# Antibody Fv variants against the caspase-8 DED domain

Target, the DED domain of human caspase-8: AYRVMLYQISEEVSRSELRSFKFLLQEEISKCKLDDDMNLLDIFIEMEKRVILGEGKLDILKRVCAQINKSLLKIIND

Starting Fv: VH: QVQLVQSGAEVKKPGSSVKVSCKASGYTFTSYYMNWVRQAPGQGLEYLGIINPKTGITNYNEKFKGRVTITADKSTSTAYMELSSLRSEDTAVYYCARSYSSYILFPDLLDVWGQGTMVTVSS VL: DVVMTQSPLSLPVTLGQPASISCRSSQSLYHEDLGNSLYWFQQRPGQSPRRLIYQASNRDSGVPDRFSGSGSGTDFTLKISRVEAEDVGVYYCMQGFILGPTFGQGTKLEIK

Predicted complex (target, then binder):
Amino acid sequence: AYRVMLYQISEEVSRSELRSFKFLLQEEISKCKLDDDMNLLDIFIEMEKRVILGEGKLDILKRVCAQINKSLLKIIND
Amino acid sequence: QVQLVQSGAEVKKPGSSVKVSCKASGYTFTSYYMNWVRQAPGQGLEYLGIINPKTGITNYNEKFKGRVTITADKSTSTAYMELSSLRSEDTAVYYCARSYSSYILFPDLLDVWGQGTMVTVSS
Amino acid sequence: DVVMTQSPLSLPVTLGQPASISCRSSQSLYHEDLGNSLYWFQQRPGQSPRRLIYQASNRDSGVPDRFSGSGSGTDFTLKISRVEAEDVGVYYCMQGFILGPTFGQGTKLEIK
């Protein structure tokens, strides 16, 4: 369920929205990790390494999604 | 004491580019994001984009994607906005305005504005 | 995009009388941790915009207490308890919740 949720978000995020993810997360993840080649699944791995994302820790992901596109929150809340 | 001083007015031909500067003083330049907003004569405010001067990471209004480039020079505490492929409808006053850099935690947006730079696009 | 709708667009007011400006957003600007991400700006004739109110109800430093903001979610109001000559200008609301802030159309306040 957790992994499926992350994958579903990655499939629903546009290129523009991915850029917004990178912009909003720059204080949490270093710039070189947020480079142009990094897709959203890669970003999720980096968030997990930093313990700001996990099965019981969705607050940062929810806040970022809410500021980009509230429809992404439906995926999380299901 | 906090001040944003912009470059002077510009007259440009259609199809050319313009680069407007915004020099910051009175605060730690890298502790705040820099935003760009424009206002066509007699019209409202339109958001262009944002840069974190510390990282160089930007976000742009999709309406201007491909035409707007925002940069920052930490050594001079100066942000820049470049708009390419100018059209007559790009005639506007262009403003810089700062926001606190902890966007997720403290949404403290556009608290100080520059004086504006008139860009006129005419043949 | 979040659409911000102001009313009225033109507001003639007698000196010393109250003024009220409405701002509605196409989606809620409320977040339990961040509050209401709604901002009010004043643009006097020939000047750049100046922030008056942040997070719906907080006055910026140096803004007279005759200005107040209220509202939550989608409906917000800027009030001026007693309009003075220096209050002439255009007032804008702005949402700052969704990345890529958007402004209302502006309300032109004039002394009649």

All structures and outcomes reported here are computed predictions that have not been verified by measurement.

## CDR-H2 and the target's F23, Q26 and E27

Round 1 tests H:T58M (H: and L: mark the binder's heavy and light chains, target residues have no prefix, and each chain is numbered sequentially). The mutation leaves predicted affinity about the same, so the starting Fv remains the working design. Threonine and methionine both only graze F23, suggesting that the longer side chain finds little to hold. Elsewhere, H:N59 gains a hydrogen bond to R19, while L:D33 loses its salt bridge with R63.

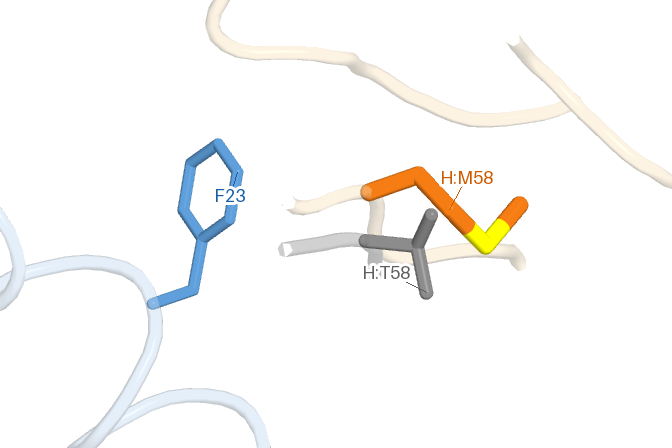
H:T58M beside F23, with the old side chain in gray, the new one in orange and the target in blue. Dashes in these pictures mark polar contacts in a single prediction; the discussion ignores those that don't recur across predictions.

In round 2, H:N52R is expected to weaken binding greatly and is not kept. H:N52 lies against Q26 and hydrogen-bonds to both Q26 and E27. The arginine variant cannot be placed reliably on the target, so its contacts are unknown. Although a positive charge might seem to suit E27, the site probably depends on the short reach and geometry of the asparagine amide.

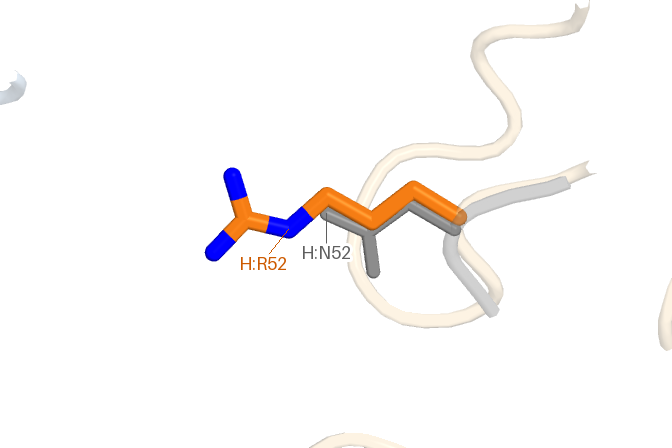
H:N52R, with the old binder laid onto the new pose and no target residue near enough to draw.

Round 3 tries H:N52T. Judged against the working design, this variant's modelled hold on the target is looser, and asparagine stays. The bound arrangement is again uncertain. Threonine is small and polar, but its branched side chain probably cannot reproduce the amide's bonds to Q26 and E27, so excess size alone would not explain both results at this position.

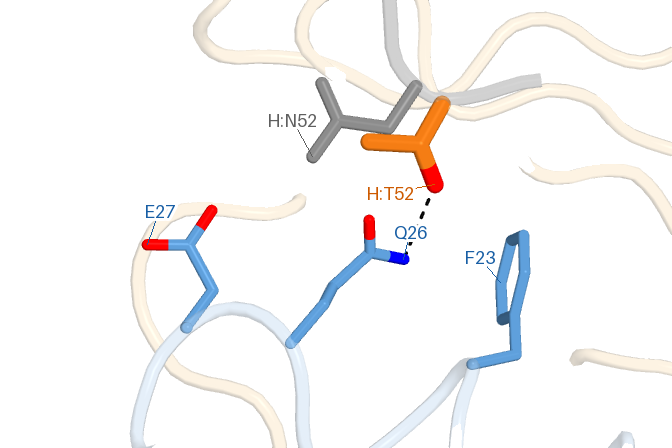
H:N52T with the target's F23, Q26 and E27.

Round 4 introduces H:T55W. The prediction is that this variant binds less strongly than the working design, and it is set aside. H:T55 hydrogen-bonds to Q26, whereas the tryptophan variant has no dependable placement. Losing the hydroxyl and having to accommodate a large ring are both plausible costs.

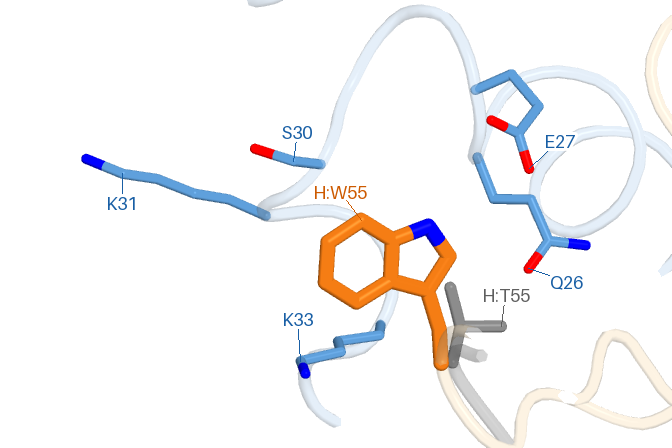
H:T55W with the target's Q26, E27, S30, K31 and K33.

Round 5 concerns H:T58L, which leaves computed affinity roughly as it is and is not adopted. Leucine brushes R19 as well as F23 without settling against either. Among other shifts, H:Y33 gains contact with Q26, while the salt bridges from H:K54 to E27 and from L:D33 to R63 are lost. As with methionine, added hydrophobic surface seems to offer little at this peripheral position.

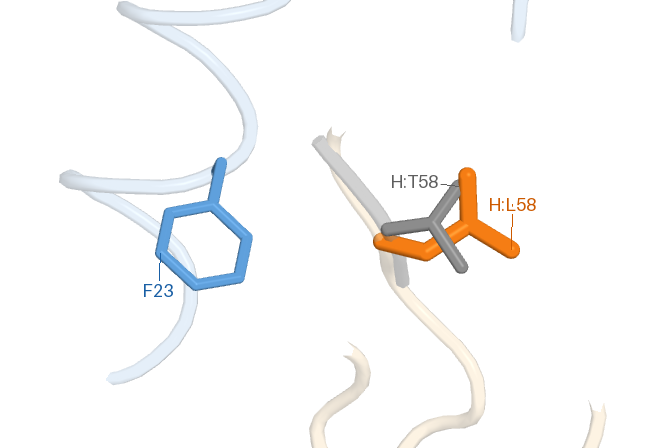
H:T58L beside the target's F23.

## Nonpolar contacts in CDR-L1, CDR-H2 and CDR-L3

In round 6, the CDR-L1 mutation L:L34F does not appreciably alter predicted affinity, and the working design is unchanged. Leucine and phenylalanine both rest against R63, whose long side chain can accept aliphatic or aromatic neighbors. The ring appears to replace the existing contact without improving on it.

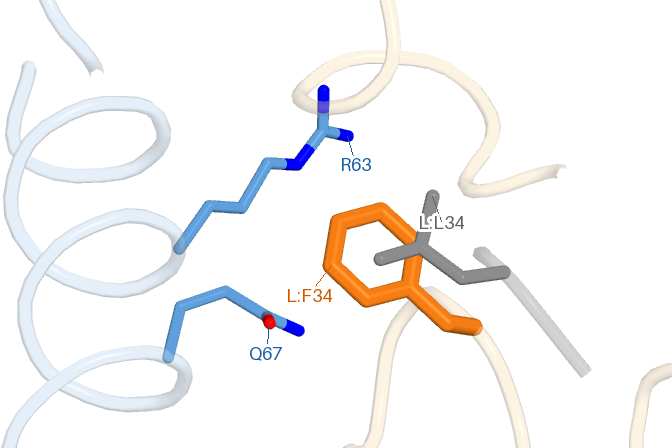
L:L34F with the target's R63 and Q67.

In round 7, H:I57M in CDR-H2 is expected to improve binding slightly, and it enters the working design. Isoleucine contacts F23 and Q26. Methionine keeps both and also reaches K22 and K31, probably because its flexible, unbranched chain can lie along the hydrocarbon portions of these lysines. The H:K54 salt bridge with E27 is lost, as are the contacts of H:I104 and L:L34 with R63, which may limit the gain.

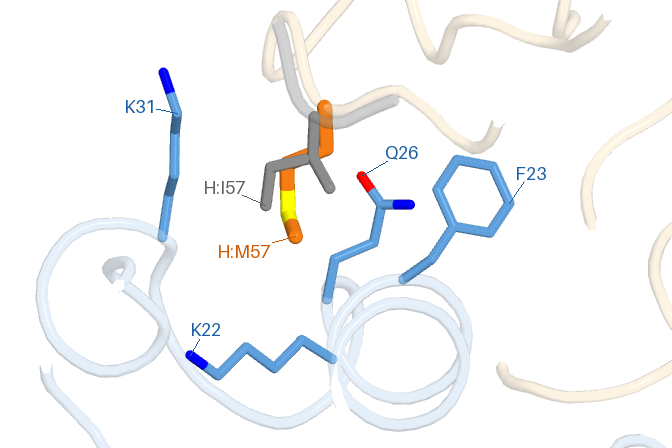
H:I57M with the target's K22, F23, Q26 and K31.

Round 8 makes L:L99I in CDR-L3. Compared with the working design, the variant's predicted grip is firmer, and the mutation is carried forward. Both isomers contact S20 and L24 and form a backbone-to-backbone hydrogen bond with Q67. Isoleucine gives up leucine's contact with F23 in this structure, while H:M57 gains one with the target's L34. These changes do not clearly explain the improvement, although branching nearer the backbone might steady the loop.

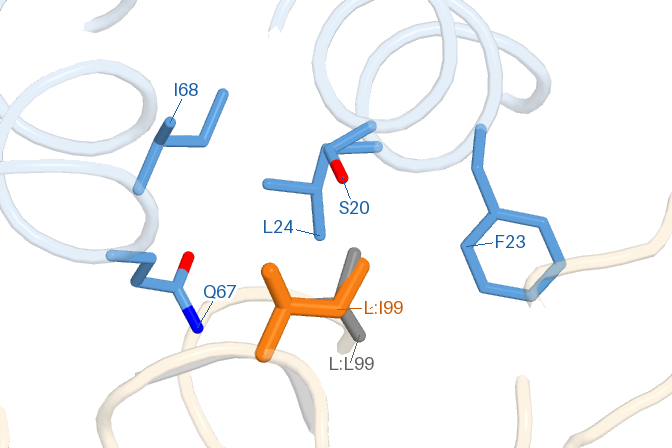
L:L99I with the target's S20, F23, L24, Q67 and I68.

Round 9 changes the same position with L:I99N. As modelled, the variant seems to bind less strongly than the working design, so isoleucine is retained. Asparagine hydrogen-bonds to S20 and meets I68, but loses the packing against L24 and the backbone bond with Q67. H:M57 also loses contact with K31 and the target's L34. New polar interactions, including bonds from H:T58 to R19, apparently do not make up for the nonpolar fit.

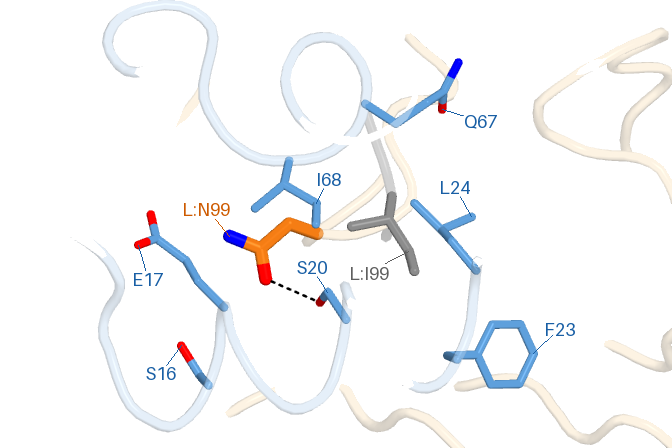
L:I99N with the target's S16, E17, S20, F23, L24, Q67 and I68.

## CDR-H3, CDR-L3 and the helix carrying R63

Round 10 examines H:Y103G in CDR-H3, which improves computed affinity and joins the working design. The tyrosine lies against L24 and Q67 in the starting complex, but by this stage it has no stable contact with the target. Glycine only skims E27, and hydrogen bonds from H:Y33 to E27 and from L:S28 to K70 disappear. The contacts therefore do not account for the gain. Removing a bulky, unengaged ring may let the loop sit more comfortably.

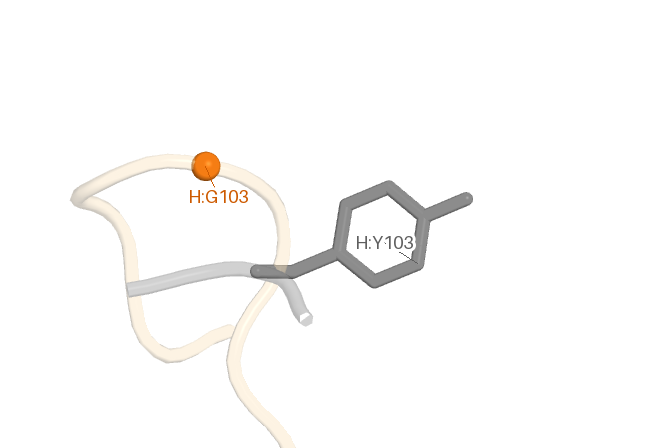
H:Y103G, with no target residue close enough to be shown.

In round 11, H:G103S increases the binder's predicted affinity and is kept. In place of glycine's marginal contact with E27, serine forms a backbone hydrogen bond to R63, and neighboring H:I104 gains packing against L24 and E28. Serine is less flexible than glycine and much smaller than tyrosine, so it may favor a loop shape that brings H:I104 onto the target without crowding.

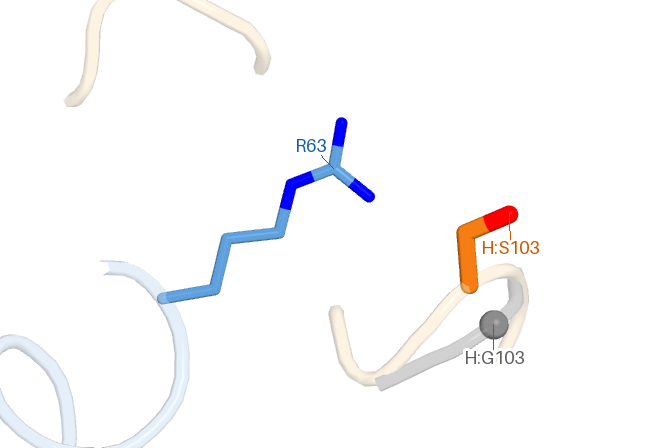
H:G103S beside the target's R63.

In round 12, L:F97L in CDR-L3 is expected to improve binding, and it too is carried forward. In the preceding working design, phenylalanine sits against A66. Leucine makes only light contact with A66, Q67 and K70, so no stronger interaction explains the result. A smaller nonpolar side chain may simply fit more easily near the end of this helix.

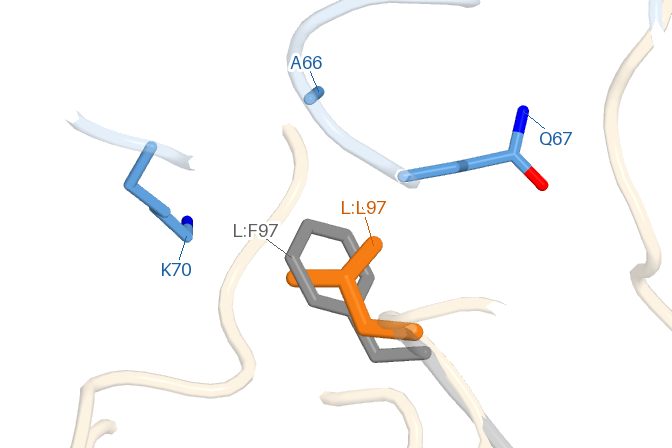
L:F97L with the target's A66, Q67 and K70.

## Loop positions at the margins of the interface

Round 13 tests H:L110F in CDR-H3. Relative to the working design, the modelled hold is neither clearly firmer nor looser, and leucine stays. Neither residue engages the target steadily, which probably explains the tolerance. Changes elsewhere run both ways, with H:S103 adding a hydrogen bond to R63 and H:E62 losing a salt bridge with R19.

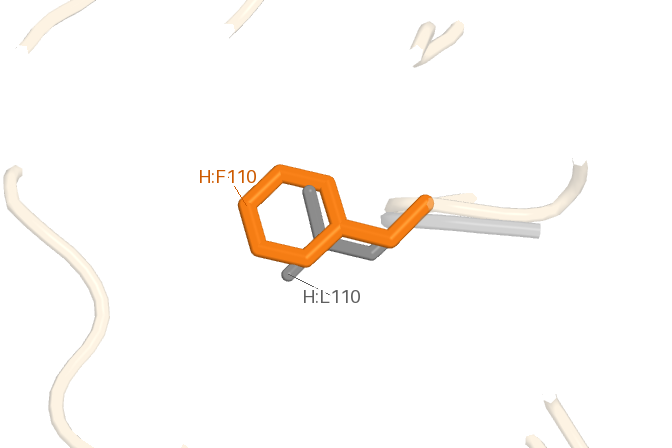
H:L110F, with no target residue near enough to draw.

Round 14 introduces L:Y30F in CDR-L1. The variant is predicted to bind about as strongly as the working design and is not taken up. Both residues make a backbone hydrogen bond to K70, an interaction that evidently does not need the tyrosine hydroxyl. H:I104 loses contact with L25 at no apparent cost.

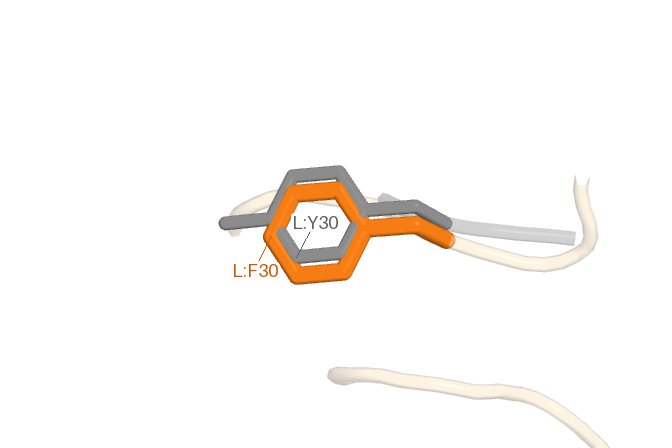
L:Y30F, with no target residue within drawing range.

Round 15 returns to CDR-H2 with H:T58V, which leaves expected affinity essentially as it is, so threonine remains. Valine replaces the hydroxyl with a methyl group and keeps the same glancing contact with F23. Together with the methionine and leucine variants, this suggests that the side chain here contributes little.

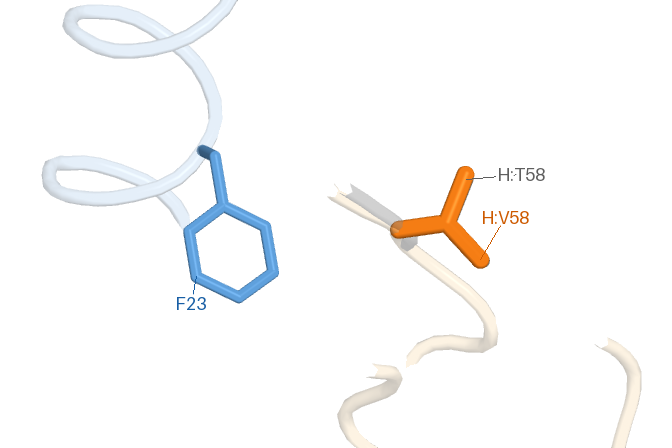
H:T58V beside the target's F23.

In round 16, the CDR-H3 mutation H:F106K decreases predicted affinity and is not kept. Phenylalanine lightly contacts F23, L24 and Q67, while lysine has no lasting partner on the target. H:S102 and H:S103 gain hydrogen bonds to R63 and E28, respectively, but H:N52 and H:K54 lose their interactions with E27, and H:E62 loses its salt bridge with R19. The ring may support the shape of the interface more than its direct contacts suggest.

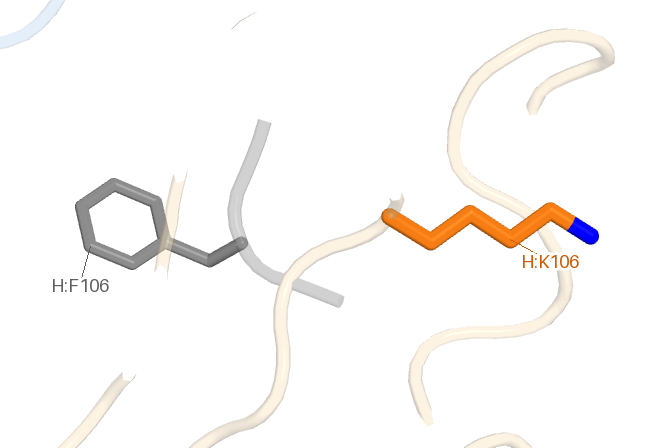
H:F106K, with the old binder superimposed on the new pose and no target residue close enough to show.

In round 17, L:H31W in CDR-L1 is expected to weaken binding greatly, and histidine is retained. Histidine just reaches R63 and A66, whereas tryptophan presses against both and against K62. Across the interface, H:Y33 gains hydrogen bonds to Q26 and E27, but E27 loses its hydrogen bond from H:N52 and its salt bridge with H:K54. The larger ring may shift the whole Fv, gaining local contact at the expense of the fit at CDR-H2.

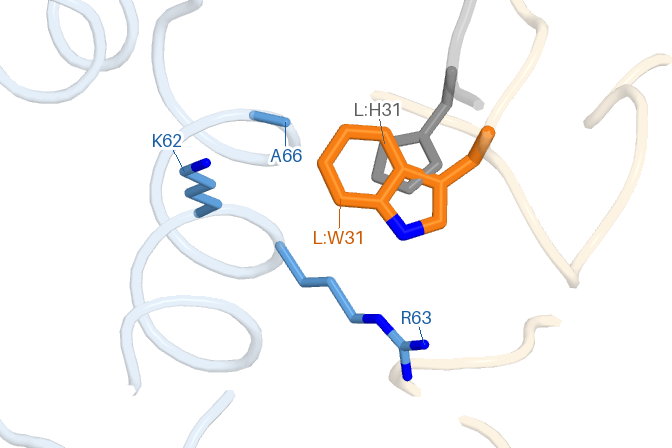
L:H31W with the target's K62, R63 and A66.

Round 18 tries H:F106P. Its computed hold on the target is looser than that of the working design, which stays unchanged. Proline keeps no steady counterpart to phenylalanine's light contacts with F23, L24 and Q67. Although L:H31 settles against R63 and A66, H:N52, H:K54 and H:E62 lose the same interactions as in the lysine variant. Similar results from such different replacements point to loss of the phenyl ring as the likely shared cause.

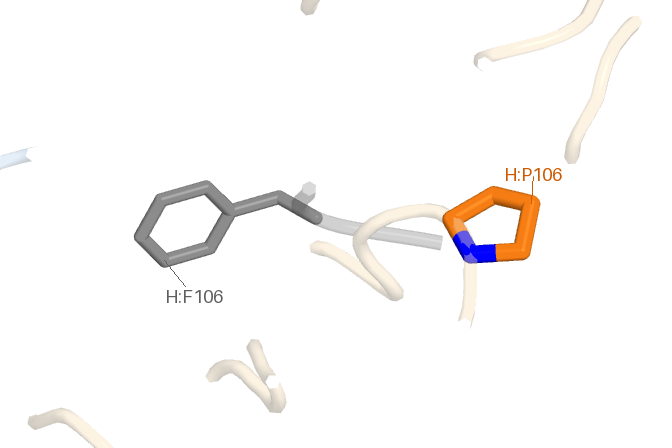
H:F106P, with the old binder laid onto the new pose and no target residue near enough to draw.

## The resulting interface

The best design overall is the one established in round 12. It differs from the start by H:I57M, H:Y103S, L:F97L and L:L99I. It is predicted to bind far better than the starting Fv, and its interface is modelled with confidence.

Final Fv: VH: QVQLVQSGAEVKKPGSSVKVSCKASGYTFTSYYMNWVRQAPGQGLEYLGIINPKTGMTNYNEKFKGRVTITADKSTSTAYMELSSLRSEDTAVYYCARSYSSSILFPDLLDVWGQGTMVTVSS VL: DVVMTQSPLSLPVTLGQPASISCRSSQSLYHEDLGNSLYWFQQRPGQSPRRLIYQASNRDSGVPDRFSGSGSGTDFTLKISRVEAEDVGVYYCMQGLIIGPTFGQGTKLEIK

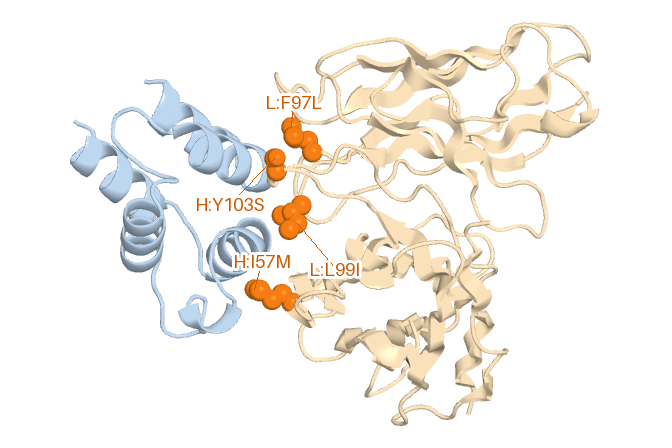
The whole final complex, with the target in pale blue, the binder in pale orange and the side chains that differ from the start as orange spheres.

The predictions favor nonpolar side chains over the target's F23 and L24. H:Y33, H:I50 and H:M57 gather around F23, with methionine extending to K22, Q26 and K31. L:I99 covers S20, F23 and L24 in the final complex and shares a backbone hydrogen bond with Q67. H:I104 spans L24, L25, E28, I60, R63 and V64, apparently helped by a small neighbor at H:103, where serine is preferred to glycine and glycine to tyrosine. At L:97, leucine is preferred to phenylalanine.

Around this core, the favored design places short polar groups and complementary charges. H:N52 bonds to Q26 and E27, and H:T55 to Q26. Salt bridges join H:K54 to E27, H:E62 to R19 and L:D33 to R63, although no mutation tests them individually. The substitutions tried at H:T58, H:L110, L:Y30 and L:L34 make little predicted difference.

The predictions argue against replacing H:N52 or H:F106, putting a polar residue such as asparagine at L:99, or placing a ring as large as tryptophan at H:55 or L:31. They favor well-fitted aliphatic side chains on the F23 and L24 patch, with compact hydrogen-bonding residues beside Q26 and E27.